# Tuning a minibinder against a four helix bundle protein

The target was a four helix bundle protein from Pseudomonadota.

Target sequence: MQLVEAVYRATASFPSDERLGLMAQMRRAAVSVPSNIAEGAARRSTSDYLRHLSFARGSLAELSTQLEIARRLGFHDSAADAELLDRTYARLNALIRSHERRIREPDVSSESPIPDPQSHA

Starting binder sequence: SSGRPVRQIAAIMSVVSDDPEFIRRAERAGRLLDEGVDDDDEVRALARATAGGNPDLADVLFLVYRRVRRQ

Here is the predicted structure of the unmutated complex.
């Protein structure tokens, strides 16, 4: 929720003309992150969960672009907000990877790891 | 009493927060949602209690808790 607070604080200082445009979109993207995680965690299948986690990741990517637009237009510039966004992205990717691993390893781990060693994430 | 709301809130907080006091309040809200809190006024009260006096955060948490309740 630190990300949501940061976005609401950052957009509160936007020019009035941008409050209905960029501010509204950034706030919607910020809310979509926890909302999609909640929706995914309610799903019965791990595949559906991962789908909603991918939607949450898309909302973070959208927010990252919008925050960069705001910075370049001089509406808001905070290294701390950019770092918080990066940390949130890393945490979400870790959650996605943990659930992807559960799908791919339903059995004994006597086997070798993922077959393509050149194809790293 | 499936534990699903508690798990959902834990998943959210693992991504979007590192404040242990906030997480503890959110976990309490998750237990109450799991116990069958369904009325929008009660869900909003849980969101306010979690937010600790931040009205913007309470509004966002209301949307999140409402979704957790629906499933």
């Amino acid at each position: 929720m630190q990300l949501v607070e940061a976005v609401y604080r950052a957009t509160a200082s936007f020019p009035s003309d941008e409050r209905l445009g960029l501010m509204a979109q950034m706030r919607r993207a910020a809310v979509s992150v926890p909302s999609n995680i909640a929706e995914g965690a309610a799903r019965r299948s791990t595949s559906d969960y991962l789908r909603h986690l991918s939607f949450a990741r898309g909302s973070l990517a959208e927010l990252s672009t919008q925050l960069e637009i705001a910075r370049r237009l001089g509406f808001h510039d905070s290294a701390a907000d950019a770092e918080l966004l990066d940390r949130t992205y890393a945490r979400l990717n870790a959650l996605i990877r943990s659930h992807e691993r559960r799908i791919r390893e339903p059995d004994v781990s006597s086997e070798s790891p993922i077959p393509d060693p050149q194809s790293h994430a | 009493s499936s534990g699903r709301p508690v798990r959902q809130i834990a998943a959210i907080m693992s991504v979007v927060s590192d404040d242990p006091e906030f997480i503890r309040r959110a976990e309490r809200a998750g237990r109450l949602l799991d116990e069958g809190v369904d009325d929008d006024d009660e869900v909003r009260a849980l969101a306010r209690a979690t937010a600790g006096g931040n009205p913007d955060l309470a509004d966002v948490l209301f949307l999140v808790y409402r979704r957790v309740r629906r499933q």

All structures and outcomes described here were predicted by a model, and none was measured in an experiment.

## The binder's helices and the target's N-terminus

The first trial made V15L in the starting design, which served as the initial template (the best design so far). Binder Val15, in helix 1, rested against target Ile37 and Leu92. Our model estimated that V15L greatly diminished binding, and it was dropped. The variant could not be placed reliably on the target, so no contacts explained the result; leucine may have been the wrong shape for this spot.

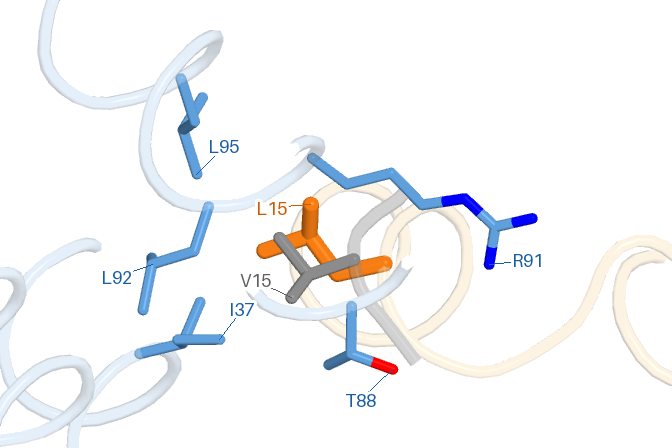
V15L laid onto the template's pose near target Ile37, Leu92 and Leu95, with the old side chain gray, the new one orange and target residues blue. Dashes in these pictures mark polar contacts in a single prediction; the text goes by what most predictions agree on, which may be fewer bonds.

Trial 2 made V16T. Binder Val16 lay against target Met1 and formed backbone hydrogen bonds with Met1 and Gln2. When V16T was modeled, the complex was stabilized, and the variant became the template. Thr16 kept those bonds and added one to the Met1 backbone, while binder Ile12 also reached Met1. Threonine is about the size of valine, so it probably supplied a polar partner without needing more room.

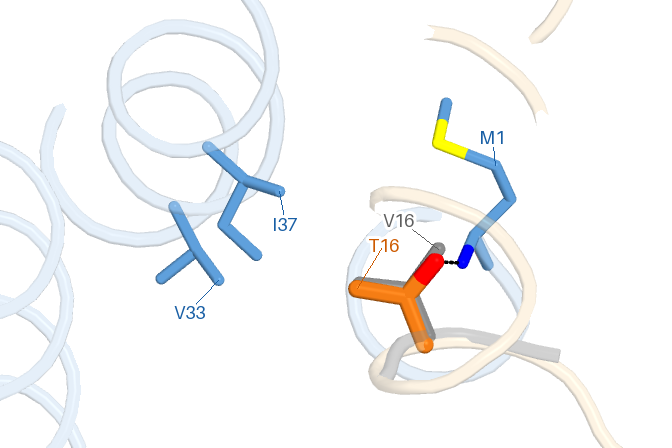
V16T beside target Met1, Val33 and Ile37.

Trial 3, T16I, replaced that threonine, with its bonds to target Met1 and Gln2. The variant was predicted to associate less readily than the template, so Thr16 stayed. Ile16 only brushed its target neighbors, binder Ile12 and Met13 lost Met1, and binder Asp18 lost its bond to Gln2. A larger side chain with no hydroxyl seemed to unsettle the target's N-terminus.

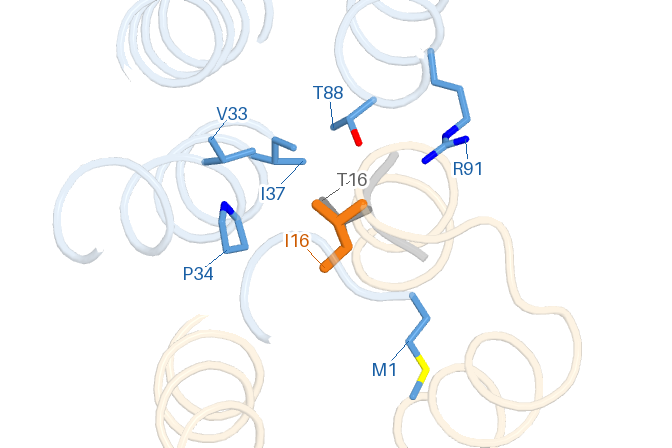
T16I among target Met1, Val33, Pro34, Thr88 and Arg91.

Trial 4 made A29I in binder helix 2, where Ala29 had no lasting contact with the target. Our model suggested that A29I severely hindered recognition, and it was discarded. Ile29 did not engage the target either. Elsewhere, hydrogen bonds to target Arg91 and Leu3 appeared, and binder Leu57 lost target Met1. These shifts did not explain so large a penalty; the added bulk may have disturbed the binder's own fold.

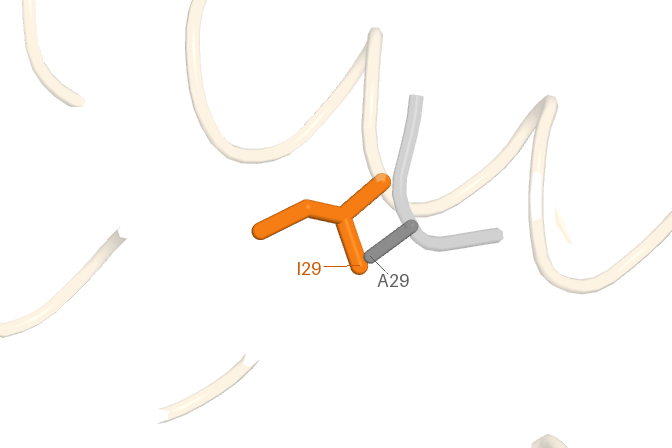
A29I, with no target residue near enough to be drawn.

Trial 5 made V64F in binder helix 4, where Val64 only grazed target Pro34. Under V64F, predicted affinity moved downward, and valine was retained. Phe64 reached target Met1, Val31, Pro34 and Ser35, but binder Asp56 lost target Tyr8 and binder Val60 lost Val31. The ring apparently made its contacts at the expense of others along the same helix.

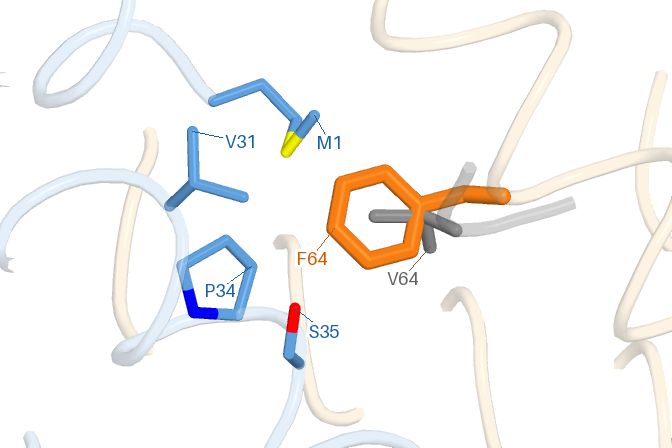
V64F beside target Met1, Val31, Pro34 and Ser35.

## The loop facing target Arg87 and Arg91

Trial 6 made D18E. Binder Asp18 formed salt bridges with target Arg87 and Arg91, leaned on Arg91 and shared a backbone hydrogen bond with Gln2. Our model estimated that D18E boosted binding, and it joined V16T in the template. Glu18 kept the same partners, while binder Val15 gained a backbone hydrogen bond to Arg91 and binder Ile12 lost target Met1. The extra methylene may have let the charges pair in a more relaxed geometry.

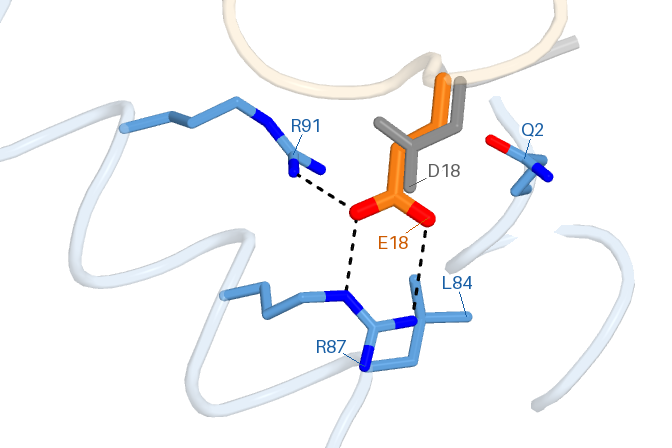
D18E with target Gln2, Leu84, Arg87 and Arg91.

Trial 7, E18N, put a neutral amide in place of the glutamate that bridged both target arginines. This variant was predicted to associate far less readily than the template and was set aside. Asn18 hydrogen-bonded to target Gln2, but both salt bridges vanished, as did the bonds from binder Val15 to target Arg91 and binder Ser17 to target Met1. Losing the negative charge was the likely cause.

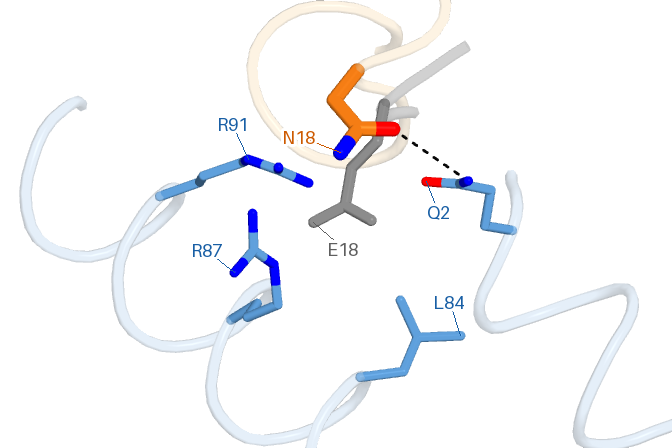
E18N with target Gln2, Arg87 and Arg91.

## Helix 1 and the binder's loops

Trial 8 made A11W. Binder Ala11 sat just within reach of target Ile37, Ala41 and Tyr49. When A11W was modeled, the complex was strongly destabilized, so alanine stayed. Trp11 lay against target Tyr49, Leu95 and His99, and binder Arg67 and Val68 gained contacts. However, binder Gln8 lost its hydrogen bond to target Ala38 and its contact with Ala42. The large indole probably tilted the binder out of its seat.

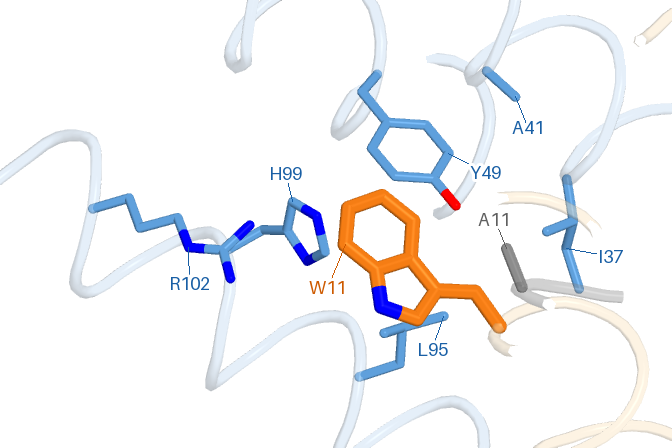
A11W near target Ile37, Ala41, Tyr49, Leu95 and His99.

Trial 9 made A11P at the same lightly engaged alanine. Our model suggested that A11P greatly hindered recognition, and it was not kept. No dependable bound structure emerged to explain this. Proline lacks the backbone amide hydrogen that a helix uses for hydrogen bonding, so it may have distorted helix 1.

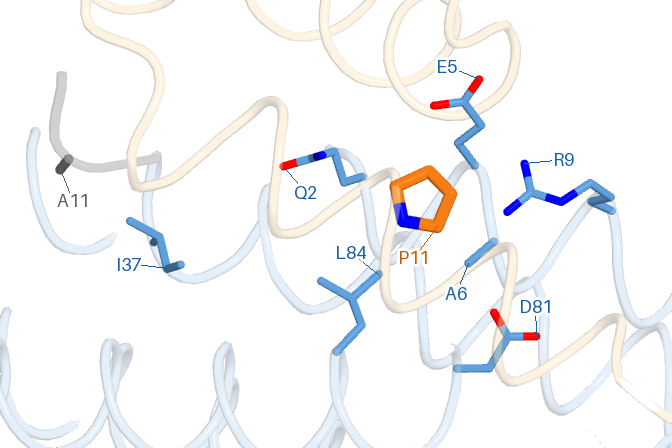
A11P laid onto the template's pose, with target residues including Gln2, Glu5, Ile37 and Leu84.

Trial 10 made N54R in a binder loop, where Asn54 hydrogen-bonded to target Glu5. Under N54R, computed affinity fell, and the template was unchanged. Arg54 lay along Glu5 and formed a salt bridge with it, and binder Ile12 regained target Met1. These gains did not account for the decline, though restraining a long, flexible side chain can cost more than a salt bridge returns.

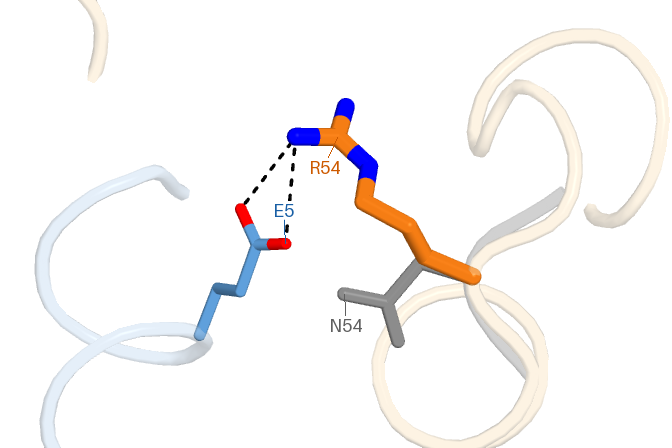
N54R beside target Glu5.

Trial 11 repeated T16I, now in the template carrying Glu18, where binder Thr16 still bonded to target Met1 and Gln2. Our model estimated that the mutation sharply diminished binding, and threonine was retained. Ile16 contacted target Met1 and Pro34 and paired its backbone with Gln2 and Leu3. The hydrogen bonds to Met1 from binder positions 16 and 17 disappeared, as did binder Met13's contact with it. Again, isoleucine seemed to loosen the hold on the N-terminus.

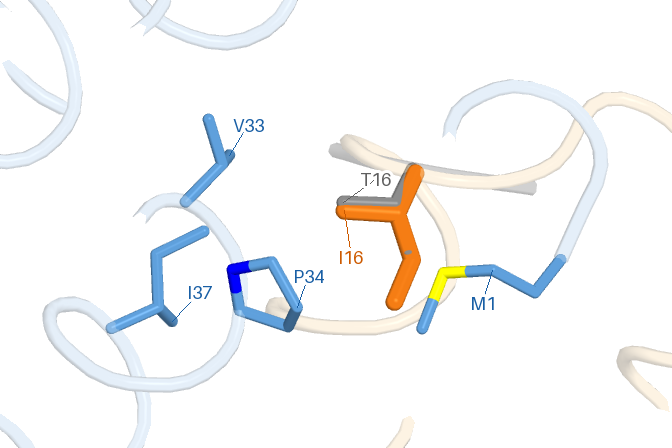
T16I beside target Met1, Val33, Pro34 and Ile37.

Trial 12 made V15I. Binder Val15 touched target Ile37 and Leu92 and had a backbone hydrogen bond to Arg91. When V15I was modeled, the complex was destabilized, so valine remained. Ile15 kept all of this and added target Leu95, while binder Ile12 reached target Met1. The contacts offered no explanation, but together with V15L the result suggested that this site had little room for another carbon.

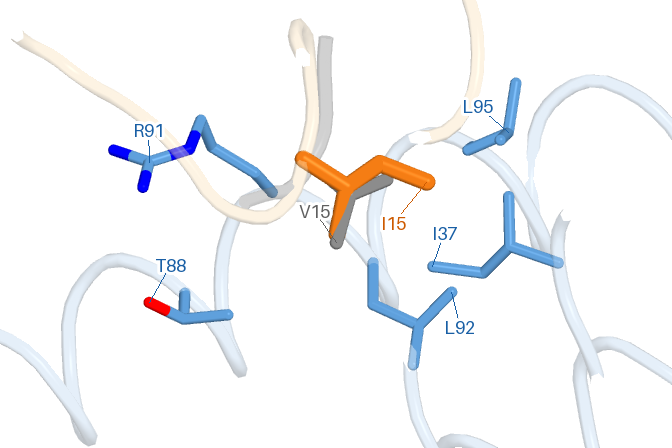
V15I among target Ile37, Arg91, Leu92 and Leu95.

Trial 13 made Q8E. Binder Gln8 hydrogen-bonded to the backbone of target Ala38 and rested on Ala41 and Ala42. The variant was expected to associate less readily than the template and was dropped. Glu8 still touched Ala41 and Ala42, but the hydrogen bond was gone. Unlike an amide, a carboxylate cannot donate a hydrogen to a backbone carbonyl, which probably explained the loss.

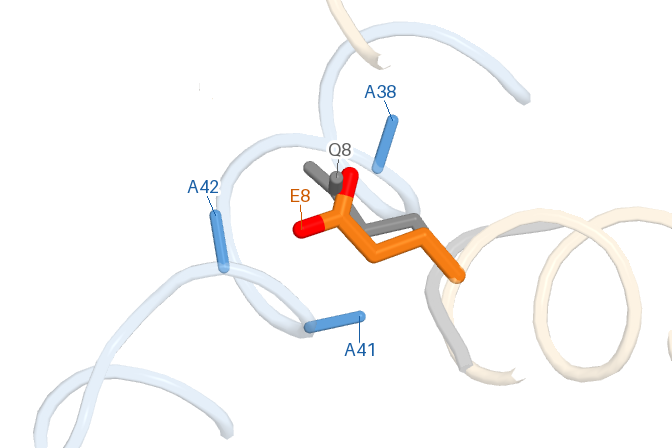
Q8E beside target Ala38, Ala41 and Ala42.

Trial 14, E18S, returned to the binder glutamate paired with target Arg87 and Arg91. Our model suggested that E18S strongly hindered recognition, and Glu18 stayed. Ser18 kept the backbone bond to target Gln2 and bonded to it further, but made no salt bridge, and binder Ser17 lost its bond to target Met1. A hydroxyl appeared to be no substitute for the charge.

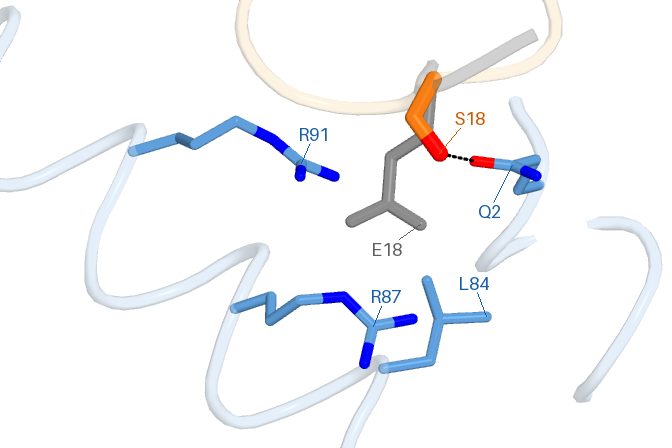
E18S with target Gln2, Arg87 and Arg91.

## Around target Met1, Gln2 and Pro34

Trial 15 made L57F in binder helix 4, where Leu57 lay against target Met1. Under L57F, predicted affinity moved downward, so leucine was kept. Phe57 touched target Met1, Val4 and Glu5, and binder Ile12, Thr16 and Ser17 gained contacts at the N-terminus. However, binder Asn54 lost its bond to Glu5, and binder Val60 lost Met1. The ring may have crowded out useful neighbors.

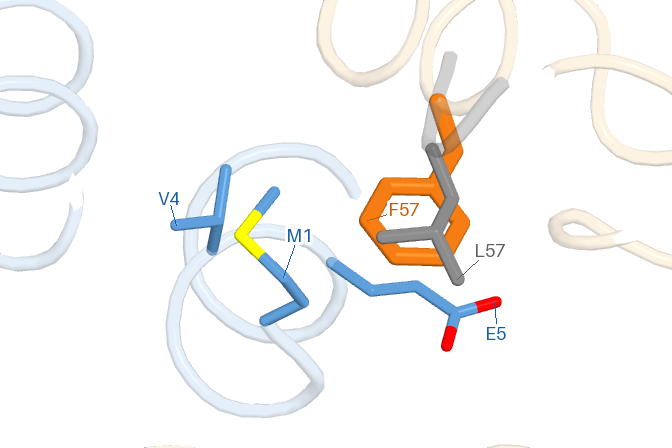
L57F beside target Met1, Val4 and Glu5.

Trial 16, E18A, trimmed the side chain that bridged target Arg87 and Arg91 to a methyl group. Our model estimated that E18A greatly diminished binding, and it was discarded. Ala18 retained only the backbone bond with target Gln2, while binder Val15 lost its bond to Arg91 and binder Val60 lost target Met1. Asparagine, serine and alanine thus all pointed to charge as the important feature here.

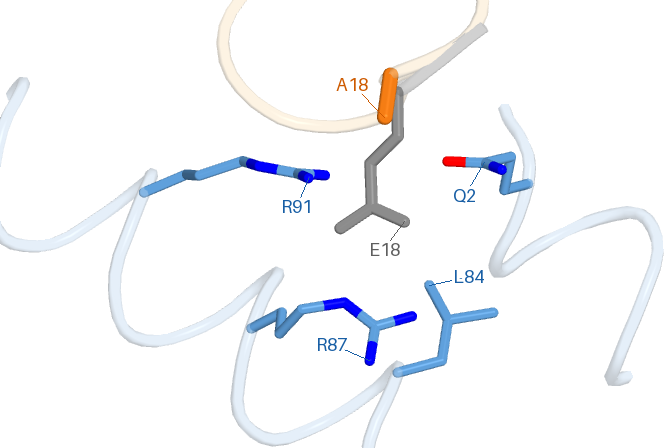
E18A with target Gln2, Arg87 and Arg91.

Trial 17 made V64L at the binder valine that skimmed target Pro34. When V64L was modeled, the complex was stabilized, and the mutation entered the template. Leu64 settled against Pro34, and binder Ile12 gained target Met1 while binder Val60 lost it. Leucine was probably long enough to close the gap yet, unlike phenylalanine, left Val60 on target Val31.

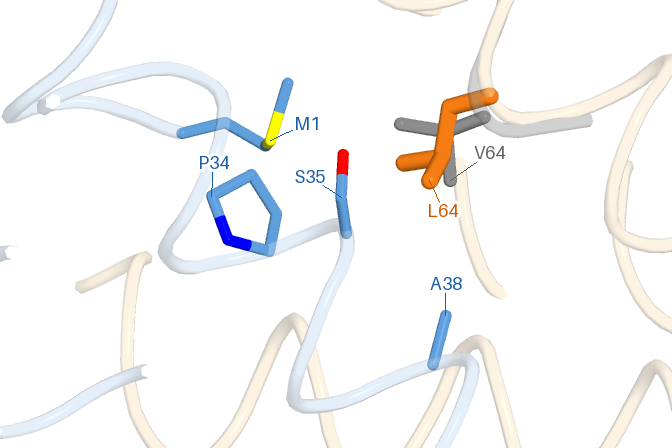
V64L near target Met1, Pro34, Ser35 and Ala38.

Trial 18, L64Y, replaced the leucine now resting on target Pro34. The variant was predicted to associate much less readily than the template, so Leu64 stayed. Tyr64 contacted target Met1, Pro34 and Ser35 and hydrogen-bonded to Ser35 and the Val31 backbone, and binder Thr16 gained a backbone bond to target Leu3. As with phenylalanine, however, binder Val60 lost Val31, suggesting that an aromatic ring was too bulky here.

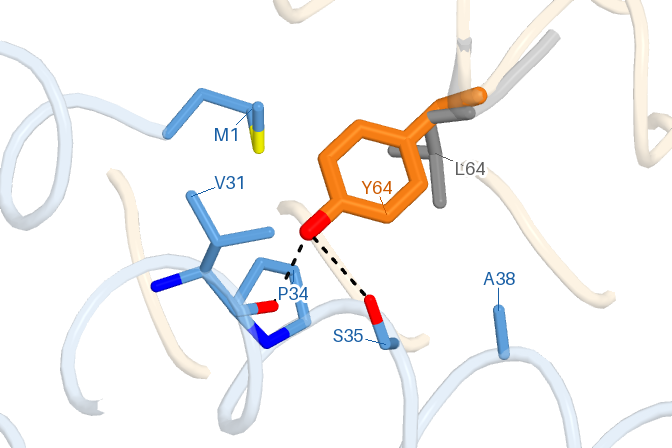
L64Y beside target Met1, Val31, Pro34 and Ser35.

Trial 19 made T16F at the binder threonine bonded to target Met1 and Gln2. Our model suggested that T16F severely hindered recognition, and it was rejected. Phe16 pressed against target Met1, Leu3, Val33, Pro34 and Thr88 but made none of threonine's hydrogen bonds. Binder Ser17 lost its bond to Met1, and binder Glu18 lost its links to target Gln2 and Arg87. The ring likely pried apart this polar network.

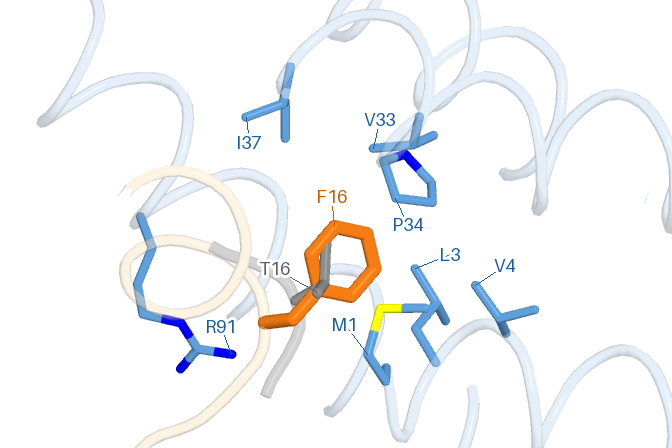
T16F among target Met1, Leu3, Val33 and Pro34.

## The interface as a whole

The best design carried V16T, D18E and V64L, and was predicted to bind far better than the starting design, with a confidently modeled interface.

Final binder sequence: SSGRPVRQIAAIMSVTSEDPEFIRRAERAGRLLDEGVDDDDEVRALARATAGGNPDLADVLFLLYRRVRRQ

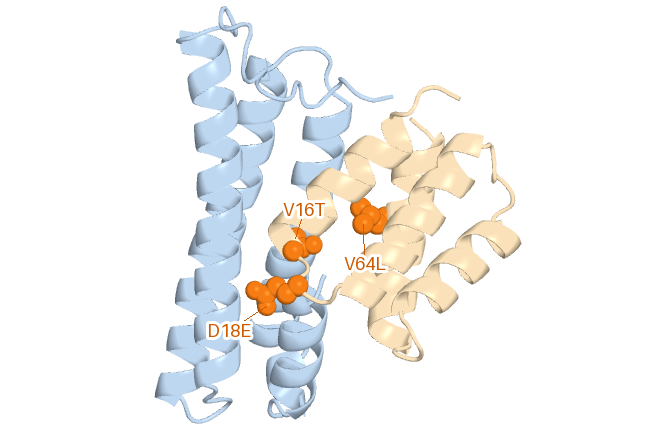
The final complex, with the target pale blue, the binder pale orange and the side chains changed by V16T, D18E and V64L as orange spheres.

The predictions favored a binder that surrounded target Met1 with hydrophobic side chains (Ile12, Met13, Phe22, Leu57 and Leu61) and hydrogen-bonded to its backbone through Thr16 and Ser17. At binder position 16, they favored a compact side chain with a hydroxyl. At position 18, they favored an acid, glutamate more than aspartate, to meet target Arg87 and Arg91.

Along the binder's helices, the model preferred a hydrogen bond donor at position 8 for target Ala38, alanine at 11, valine at 15 against target Ile37 and Leu92, and leucine at 64 against target Pro34.

The predictions argued against neutral residues at binder position 18, larger hydrophobic ones at 11, 15, 16 and 29, and aromatic rings at 57 and 64. They also disfavored glutamate at 8, proline at 11 and arginine at 54. Extra contacts alone were a poor guide: the favored mutations were modest changes that preserved the existing hydrogen bonds and salt bridges.